# Substitutions at the interface between an antibody Fv and FlbD

The target was the bacterial flagellar protein FlbD.

Target sequence: MIKITRFNGEEFVVNCDMIETMEETPDTVITLTNGHKFLARENVDEIIEKVVRFKKKVYSPAIDIEKEV

Starting antibody Fv, numbered sequentially along each chain: VH: QVQLVQSGAEVKKPGSSVKVSCKASGYTFTVYIINWVRQAPGQGLEWMGRINPEDGYADYNGKFKGRVTITADKSTSTAYMELSSLRSEDTAVYYCARLEYTRSDAEYWGQGTLVTVSS VL: DIVMTQTPLSLPVTPGEPASISCRSSKSLVNKFGKTFLYWYLQKPGQSPQLLIYQVSNRASGVPDRFSGSGSGTDFTLKISRVEAEDVGVYYCAQRRTRSMTFGGGTKVEIK

In silico complex, binder last:
Amino acid sequence: MIKITRFNGEEFVVNCDMIETMEETPDTVITLTNGHKFLARENVDEIIEKVVRFKKKVYSPAIDIEKEV
Amino acid sequence: QVQLVQSGAEVKKPGSSVKVSCKASGYTFTVYIINWVRQAPGQGLEWMGRINPEDGYADYNGKFKGRVTITADKSTSTAYMELSSLRSEDTAVYYCARLEYTRSDAEYWGQGTLVTVSS
Amino acid sequence: DIVMTQTPLSLPVTPGEPASISCRSSKSLVNKFGKTFLYWYLQKPGQSPQLLIYQVSNRASGVPDRFSGSGSGTDFTLKISRVEAEDVGVYYCAQRRTRSMTFGGGTKVEIK
Repeated sequence: MIKITRFNGEEFVVNCDMIETMEETPDTVITLTNGHKFLARENVDEIIEKVVRFKKKVYSPAIDIEKEV
Repeated sequence: QVQLVQSGAEVKKPGSSVKVSCKASGYTFTVYIINWVRQAPGQGLEWMGRINPEDGYADYNGKFKGRVTITADKSTSTAYMELSSLRSEDTAVYYCARLEYTRSDAEYWGQGTLVTVSS
Repeated sequence: DIVMTQTPLSLPVTPGEPASISCRSSKSLVNKFGKTFLYWYLQKPGQSPQLLIYQVSNRASGVPDRFSGSGSGTDFTLKISRVEAEDVGVYYCAQRRTRSMTFGGGTKVEIK
């Protein structure tokens, strides 16, 4: 589960395991495995980083929960 | 089938405003960006701006920033382009278009709206 | 803004002969994934523009194989192997590398 930002700054949560493809055309287009598409403010690398960070929290031993961002 | 149907031709005086509509059908309106492109008589194509109907966020060509307002109405699946402070050089055909969004080659253009600015 | 420069401005052709149109961009149209955002449009007399070629070399659906695109980075070419009467109109290159889409000045193809 990761937070994605609409162009106007509104956030919504996406099940990252449902992401099939991401493209920059030039906007970031996320295509889900169910065929739904949506646009995101984040670039593809930022979304990948969010996915990596989420999966580390799920599958890693307890990590010291960070300082405030 | 996907269609973009634009409002009819308009004749305007300098200094006034025009608002062109673009009604979309045959697809989920909020999923795709709508672009606006104009073409003065005998001239090339000029991109004016675009809107994301999902959240109402618009991007503008800096040449037009300040005079162009692009909006979308989700309830009617209609995009609008309003050009203010009209000048004679704004006489053009105005197009709305749903451009290719992914690797698909599917694009759709409205039929065009002639706006004539004359005294 | 990325400036698109198109040559020639006018291209009279004899039916059955080849035609070639050049387009240059002021900046690279390649994104970080290696995709190149150069597009070709045809506007036939009295019609809206229609997409011919997307991402340099891919023909849009229904576009005959006599149309081909090539190029890289900043230099691109549209070729028509044998011009037909239905091919008359104004051809535009366009960049979609950025949110601010820009067009070339156009090339009017007509039968001489």

All structures and binding effects described here were predicted by computation, and none was measured in an experiment.

## The light-chain loops and the target's Glu24 to Pro26

Trial 1 changed light-chain Thr98 to Lys in CDR-L3 and ranked worse than the template, meaning the best design so far, here the starting Fv. Both side chains only grazed the target's Pro26. Elsewhere, light-chain Phe37 gained packing against that proline, while light-chain Lys32 lost its salt bridge to the target's Glu24, which may have been the greater cost.

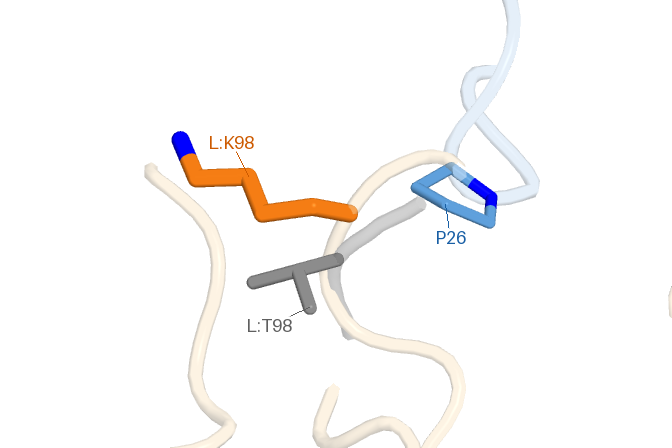
Light-chain Thr98 to Lys beside the target's Pro26, with the old side chain in gray, the new one in orange and the target in blue. Only one of the repeated predictions is pictured each time, with dashes for its possible hydrogen bonds; the discussion ignores those that don't recur across predictions.

In trial 2, light-chain Phe37 to Met in CDR-L1 was predicted to impair binding. Methionine rested against the target's Thr25 just as phenylalanine had. A flat, rigid ring may fit this surface better than a flexible chain, although the contacts alone did not show why.

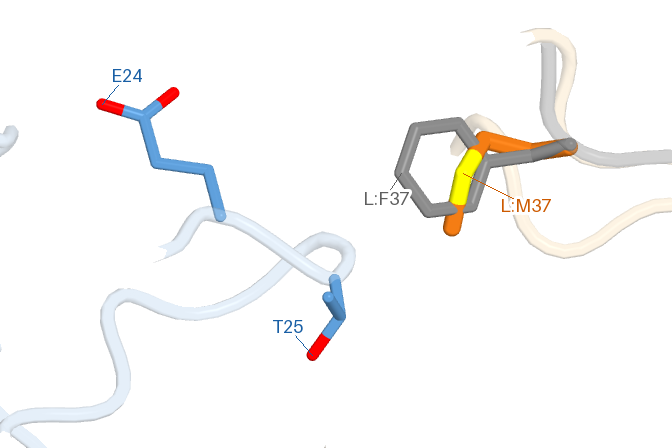
Light-chain Phe37 to Met, with the target's Glu24 and Thr25.

## The heavy-chain loops at the target's Phe7, His36 and Glu23

Trial 3, heavy-chain Tyr57 to Gly in CDR-H2, ranked about level with the template and was not kept. The tyrosine had packed against the target's Phe7, which glycine hardly reached. Heavy-chain Ile33 and Arg50 picked up contact with Phe7, perhaps compensating for the missing ring.

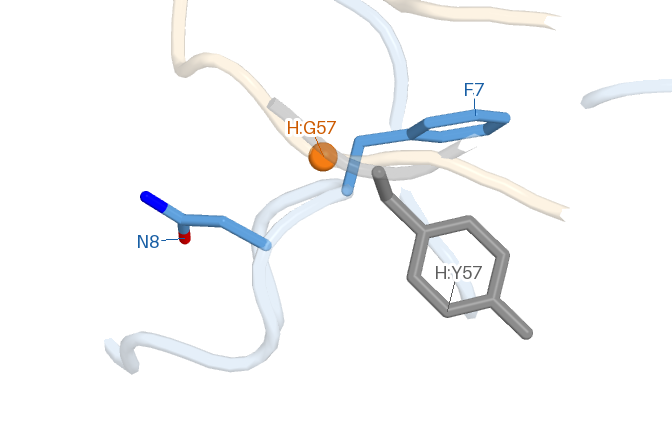
Heavy-chain Tyr57 to Gly, near the target's Phe7 and Asn8.

Trial 4 changed heavy-chain Val31 to Asp in CDR-H1 and was predicted to improve binding. Valine had only brushed the target's Lys37, whereas aspartate hydrogen-bonded to the target's His36 and lay against both residues. Heavy-chain Tyr32 also settled against Lys37. Giving the histidine a polar partner seems to have outweighed some lost CDR-H2 packing on the target's Phe7, and this design became the template.

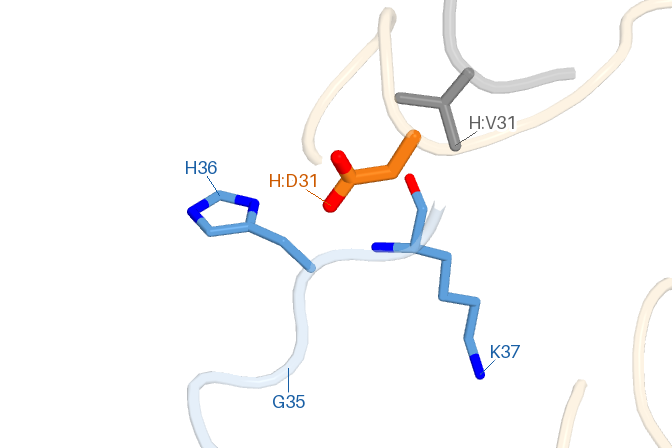
Heavy-chain Val31 to Asp, with the target's Gly35, His36 and Lys37.

Heavy-chain Arg103 to Thr in CDR-H3, trial 5, outperformed the new template in silico. Arginine had held the target's Glu23 through a backbone hydrogen bond, forming no salt bridge despite the opposite charges. Threonine kept that bond and added a side-chain hydrogen bond and packing, suggesting that a short hydroxyl-bearing residue was better placed to meet the glutamate. Thr103 was carried forward with Asp31.

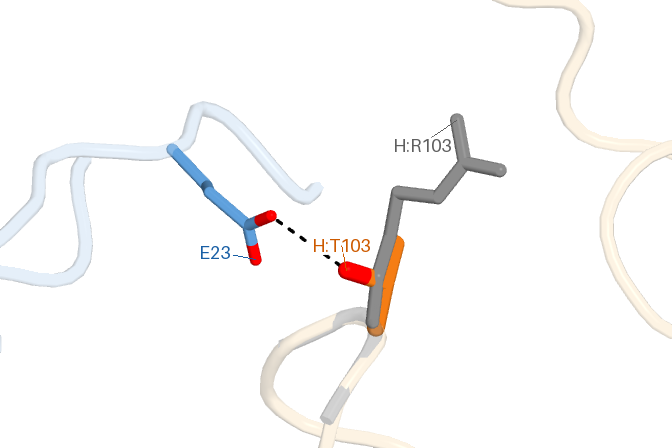
Heavy-chain Arg103 to Thr, beside the target's Glu23.

Trial 6, heavy-chain Tyr57 to Gln, ranked far worse. Glutamine preserved the packing against the target's Phe7 and Asn8, and the only loss was heavy-chain Asp55 resting on the target's Arg6. That hardly explains so large a drop, especially as glycine had been tolerated here on the earlier template.

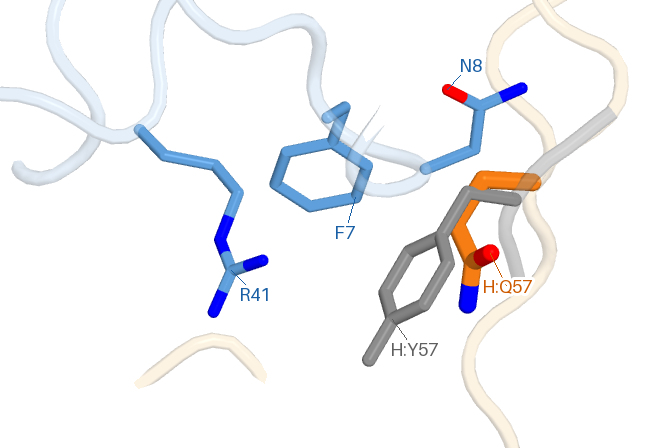
Heavy-chain Tyr57 to Gln, with the target's Phe7, Asn8 and Arg41.

With heavy-chain Asp31 to Leu, trial 7 was expected to be a much weaker binder. Leucine gave up the hydrogen bond and packing with the target's His36 and merely skimmed Lys37, against which heavy-chain Tyr32 no longer packed. Like the original valine, it had no polar group to offer, supporting the idea that this position rewards hydrogen bonding.

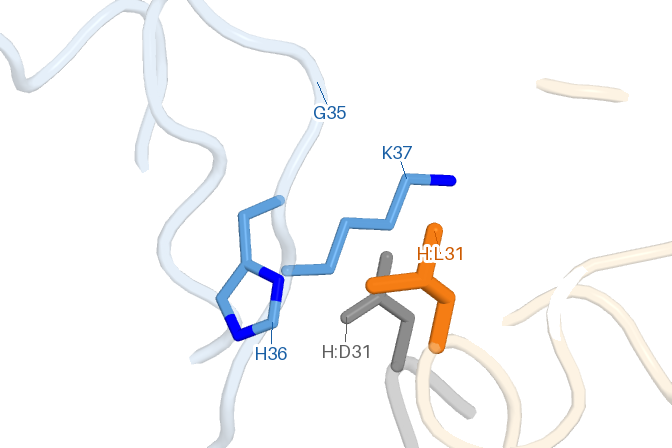
Heavy-chain Asp31 to Leu, near the target's Gly35, His36 and Lys37.

## Both chains around the target's Thr25 to Asp27 loop and Arg6

Trial 8 combined light-chain Asn31 to Gln, Phe37 to Ile and Arg96 to Met, and underperformed in silico. Position 37 traded its packing on the target's Glu24 and Thr25 for Pro26, which Met96 also leaned on and Gln31 faintly touched. Light-chain Arg99 lost its salt bridge to the target's Asp27. Extra contact with the proline apparently did not repay these losses, though no single substitution could be blamed.

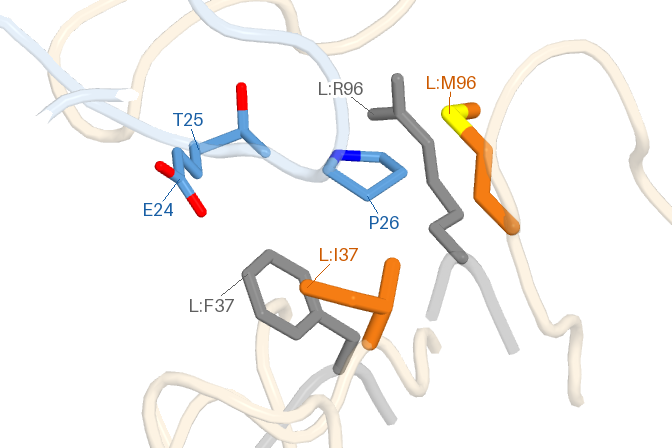
Light-chain Phe37 to Ile and Arg96 to Met, with the target's Glu24, Thr25 and Pro26.

Trial 9 brought together heavy-chain Asn52 to Gly, heavy-chain Ser104 to Asp and light-chain Thr98 to Asp, and ranked far worse. None of these positions had more than a glancing contact before or after. The losses appeared at the target's Arg6, which gave up its salt bridge to heavy-chain Glu54 and its packing with Glu54 and Asp55. Glycine may have loosened CDR-H2, but its effect could not be separated from that of the added negative charges.

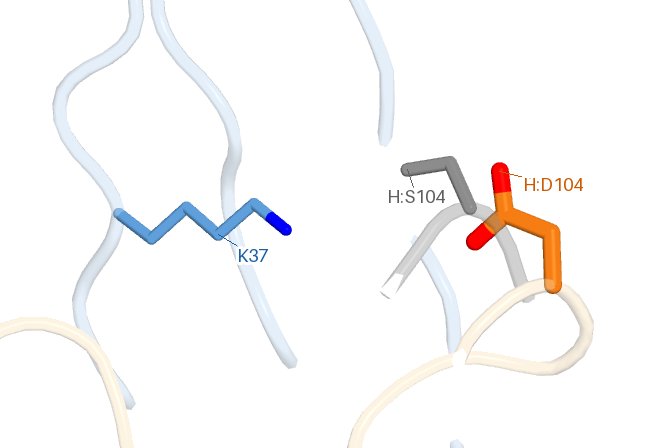
Heavy-chain Ser104 to Asp, with the target's Lys37.

In trial 10, heavy-chain Thr103 to Asp with light-chain Phe37 to Tyr and Arg99 to Gly was predicted to impair binding severely. Asp103 replaced the hydrogen bonds to the target's Glu23 with a nearby like charge, and Gly99 lost the salt bridge to the target's Asp27 along with packing there and on Phe7. Tyr37 gained a hydrogen bond to the target's Glu24 backbone, and light-chain Lys35 paired with Glu23, but these gains were apparently too small to compensate.

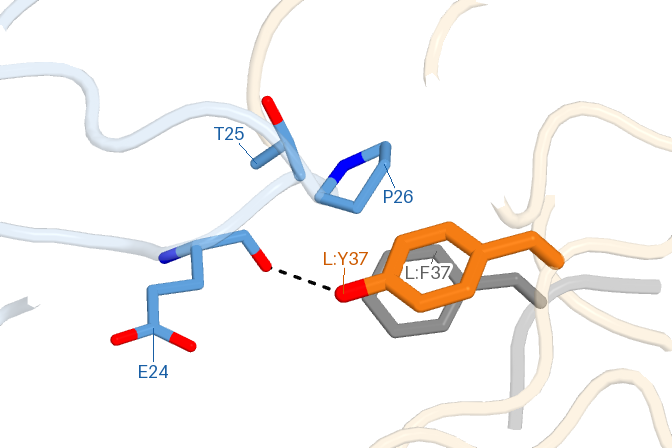
Light-chain Phe37 to Tyr, beside the target's Glu24, Thr25 and Pro26.

## CDR-H3 and its neighbors at the target's Val29, Lys37 and Leu39

Trial 11 changed heavy-chain Tyr101 to Gln, heavy-chain Asp105 to Tyr and light-chain Phe37 to His, and ranked far worse. In the template, Tyr101 had covered the target's Val29, Lys37 and Leu39, Asp105 had formed a salt bridge with that lysine, and Phe37 had rested on the target's Glu24 and Thr25. The variant could not be placed reliably on the target, so its contacts were unknown. Giving up nonpolar surface and a charge pair together is a plausible cause.

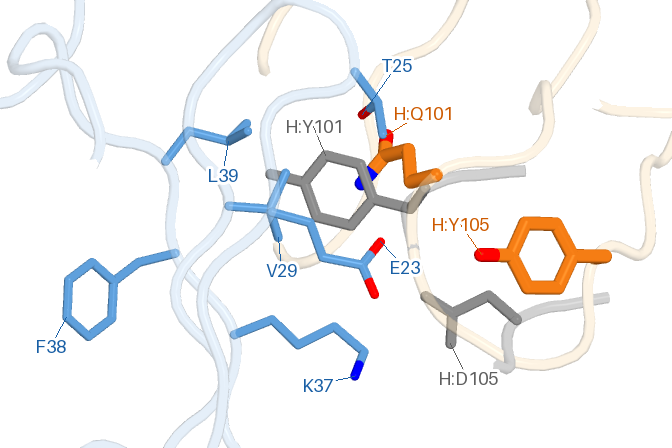
Heavy-chain Tyr101 to Gln and Asp105 to Tyr, with target residues including Val29, Lys37 and Leu39.

Heavy-chain Thr102 to Asn underperformed in silico in trial 12. Threonine had nestled against the target's Val29 and Lys37, while asparagine lay against Glu23 instead. Threonine's methyl group probably suits the valine and the lysine's hydrocarbon stem better than an amide does. A new hydrogen bond from light-chain Asn31 to the target's Glu24 backbone did not rescue the design.

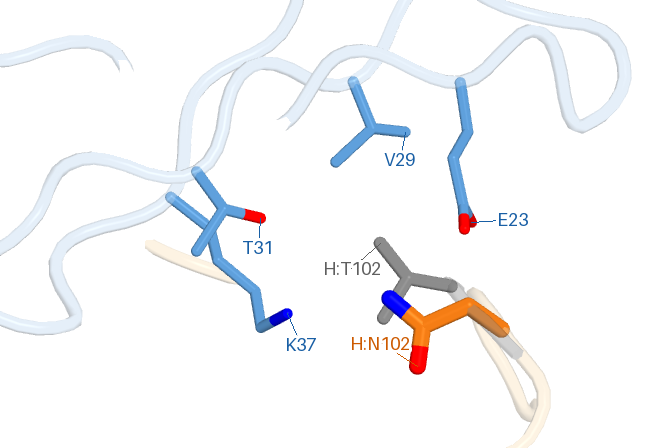
Heavy-chain Thr102 to Asn, among the target's Glu23, Val29, Thr31 and Lys37.

Trial 13, heavy-chain Tyr101 to Leu, left predicted binding essentially unchanged. Leucine reproduced both the backbone hydrogen bond to the target's Thr25 and the packing on Val29, Lys37 and Leu39. Hydrophobic bulk thus seemed sufficient here, without a ring or hydroxyl. The template retained its tyrosine.

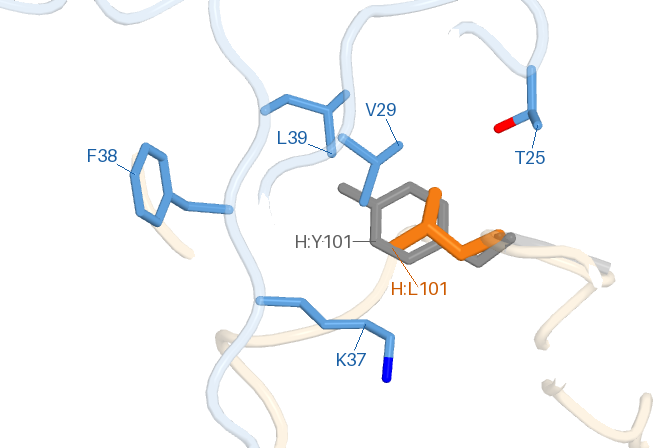
Heavy-chain Tyr101 to Leu, with the target's Thr25, Val29, Lys37 and Leu39.

In trial 14, heavy-chain Ser104 to Thr ranked about the same as the template and was not adopted. Serine had scarcely reached the target's Lys37, and threonine made no lasting contact, so there was probably little to gain or lose.

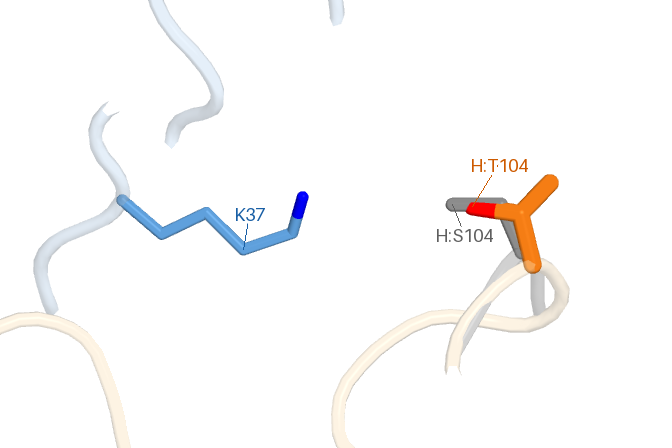
Heavy-chain Ser104 to Thr, with the target's Lys37.

Trial 15 combined heavy-chain Asp31 to Val, Ile33 to Phe and Asp105 to Asn, and was expected to be a far weaker binder. The substitutions removed the groups that had hydrogen-bonded to the target's His36 and formed a salt bridge with Lys37, and enlarged a side chain already touching Leu39. Any of these could have mattered, but no dependable model of the complex emerged to show the new contacts.

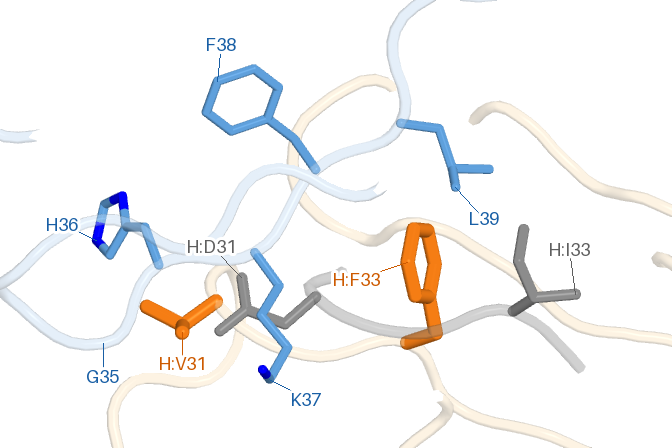
Heavy-chain Asp31 to Val and Ile33 to Phe, along the target's Gly35 to Leu39.

Heavy-chain Tyr32 to His, heavy-chain Thr102 to Ser and light-chain Phe37 to Met made up trial 16, which underperformed by a wide margin in silico. His32 kept little of the tyrosine's contact with the target's Lys37. Ser102 hydrogen-bonded to that lysine but no longer packed against it or Val29, and Met37 held the target's Thr25 without Glu24. The common thread was thinner packing, though only Met37 had been tested alone, ranking worse on the starting design.

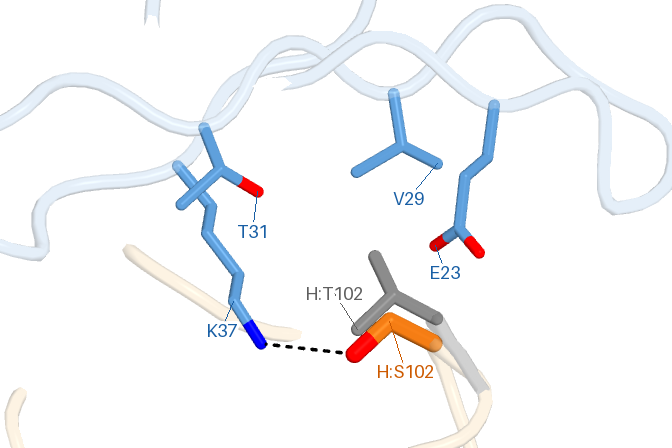
Heavy-chain Thr102 to Ser, with the target's Glu23, Val29, Thr31 and Lys37.

Trial 17 combined heavy-chain Arg50 to Lys, Glu100 to Gln and Tyr101 to Leu, and ranked better. Lys50 gave up the arginine's salt bridge to the target's Asp27, and position 100 had no stable target contact in either form. Leu101 kept the backbone bond to the target's Thr25 and the packing on Val29 and Leu39, but left Lys37. That lysine instead gained packing from heavy-chain Asp31 and a hydrogen bond from heavy-chain Tyr32.

Closer engagement by CDR-H1 may explain the gain. Leu101 alone had been neutral, which points to the other substitutions or to the combination, and all three entered the template.

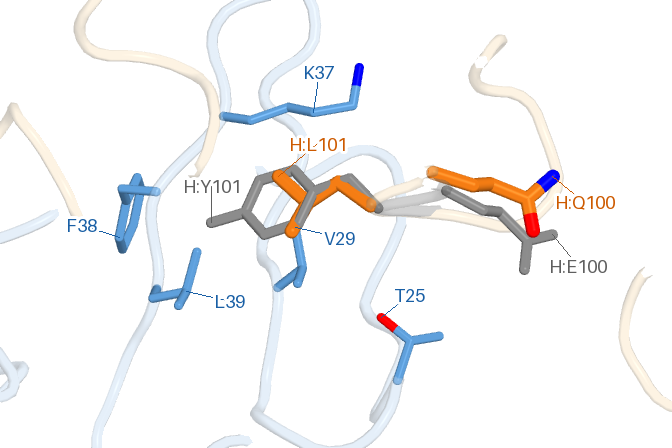
Heavy-chain Tyr101 to Leu and Glu100 to Gln, with the target's Thr25, Val29, Lys37 and Leu39.

In trial 18, heavy-chain Thr102 to Leu was predicted to impair binding greatly. Leucine still packed against the target's Val29 and Lys37 and also reached Glu23. However, heavy-chain Asp31 lost its hydrogen bond to the target's His36, and heavy-chain Asp105 its salt bridge to Lys37. The bulkier side chain may have pushed these polar partners out of alignment.

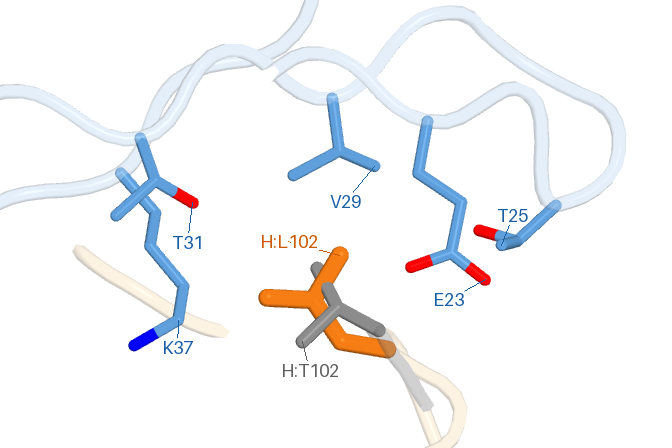
Heavy-chain Thr102 to Leu, among target residues including Glu23, Val29 and Lys37.

## The whole interface

The best design overall came from trial 17 and ranked far better than the start. It carried heavy-chain Val31 to Asp, Arg50 to Lys, Glu100 to Gln, Tyr101 to Leu and Arg103 to Thr, with the light chain unchanged, and its interface was predicted with confidence.

Final design: VH: QVQLVQSGAEVKKPGSSVKVSCKASGYTFTDYIINWVRQAPGQGLEWMGKINPEDGYADYNGKFKGRVTITADKSTSTAYMELSSLRSEDTAVYYCARLQLTTSDAEYWGQGTLVTVSS VL: DIVMTQTPLSLPVTPGEPASISCRSSKSLVNKFGKTFLYWYLQKPGQSPQLLIYQVSNRASGVPDRFSGSGSGTDFTLKISRVEAEDVGVYYCAQRRTRSMTFGGGTKVEIK

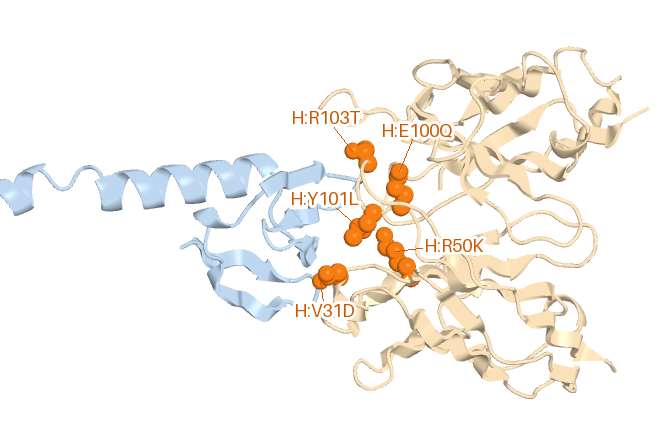
The final complex, with the target in pale blue, the binder in pale orange and the side chains that differ from the start as orange spheres.

Against FlbD, the predictions favored short polar side chains where they could hydrogen-bond directly: heavy-chain Asp31 at the target's His36 and heavy-chain Thr103 at its Glu23. The target's Val29 and Leu39 suited hydrophobic cover from either leucine or tyrosine at heavy-chain 101. At heavy-chain 102, compact threonine was preferred to asparagine or leucine. The target's Lys37 was a hub, held by heavy-chain Asp31, Tyr32 and Thr102 and by the negative charge of Asp105.

Around these contacts, the favored design kept acidic heavy-chain Glu54 and Asp55 at the target's Arg6 to Asn8, heavy-chain Tyr57 on its Phe7, the ring of light-chain Phe37 on its Thr25, and positive light-chain Arg99 opposite its Asp27.

The predictions argued against aliphatic residues at heavy-chain 31, glutamine at heavy-chain 57, lysine at light-chain 98 and methionine at light-chain 37. With less certainty, because the substitutions came in groups, they also disfavored an acid facing the target's Glu23 and the loss of contacts to its Arg6. Extra packing at one position tended not to pay when hydrogen bonds or salt bridges were lost elsewhere.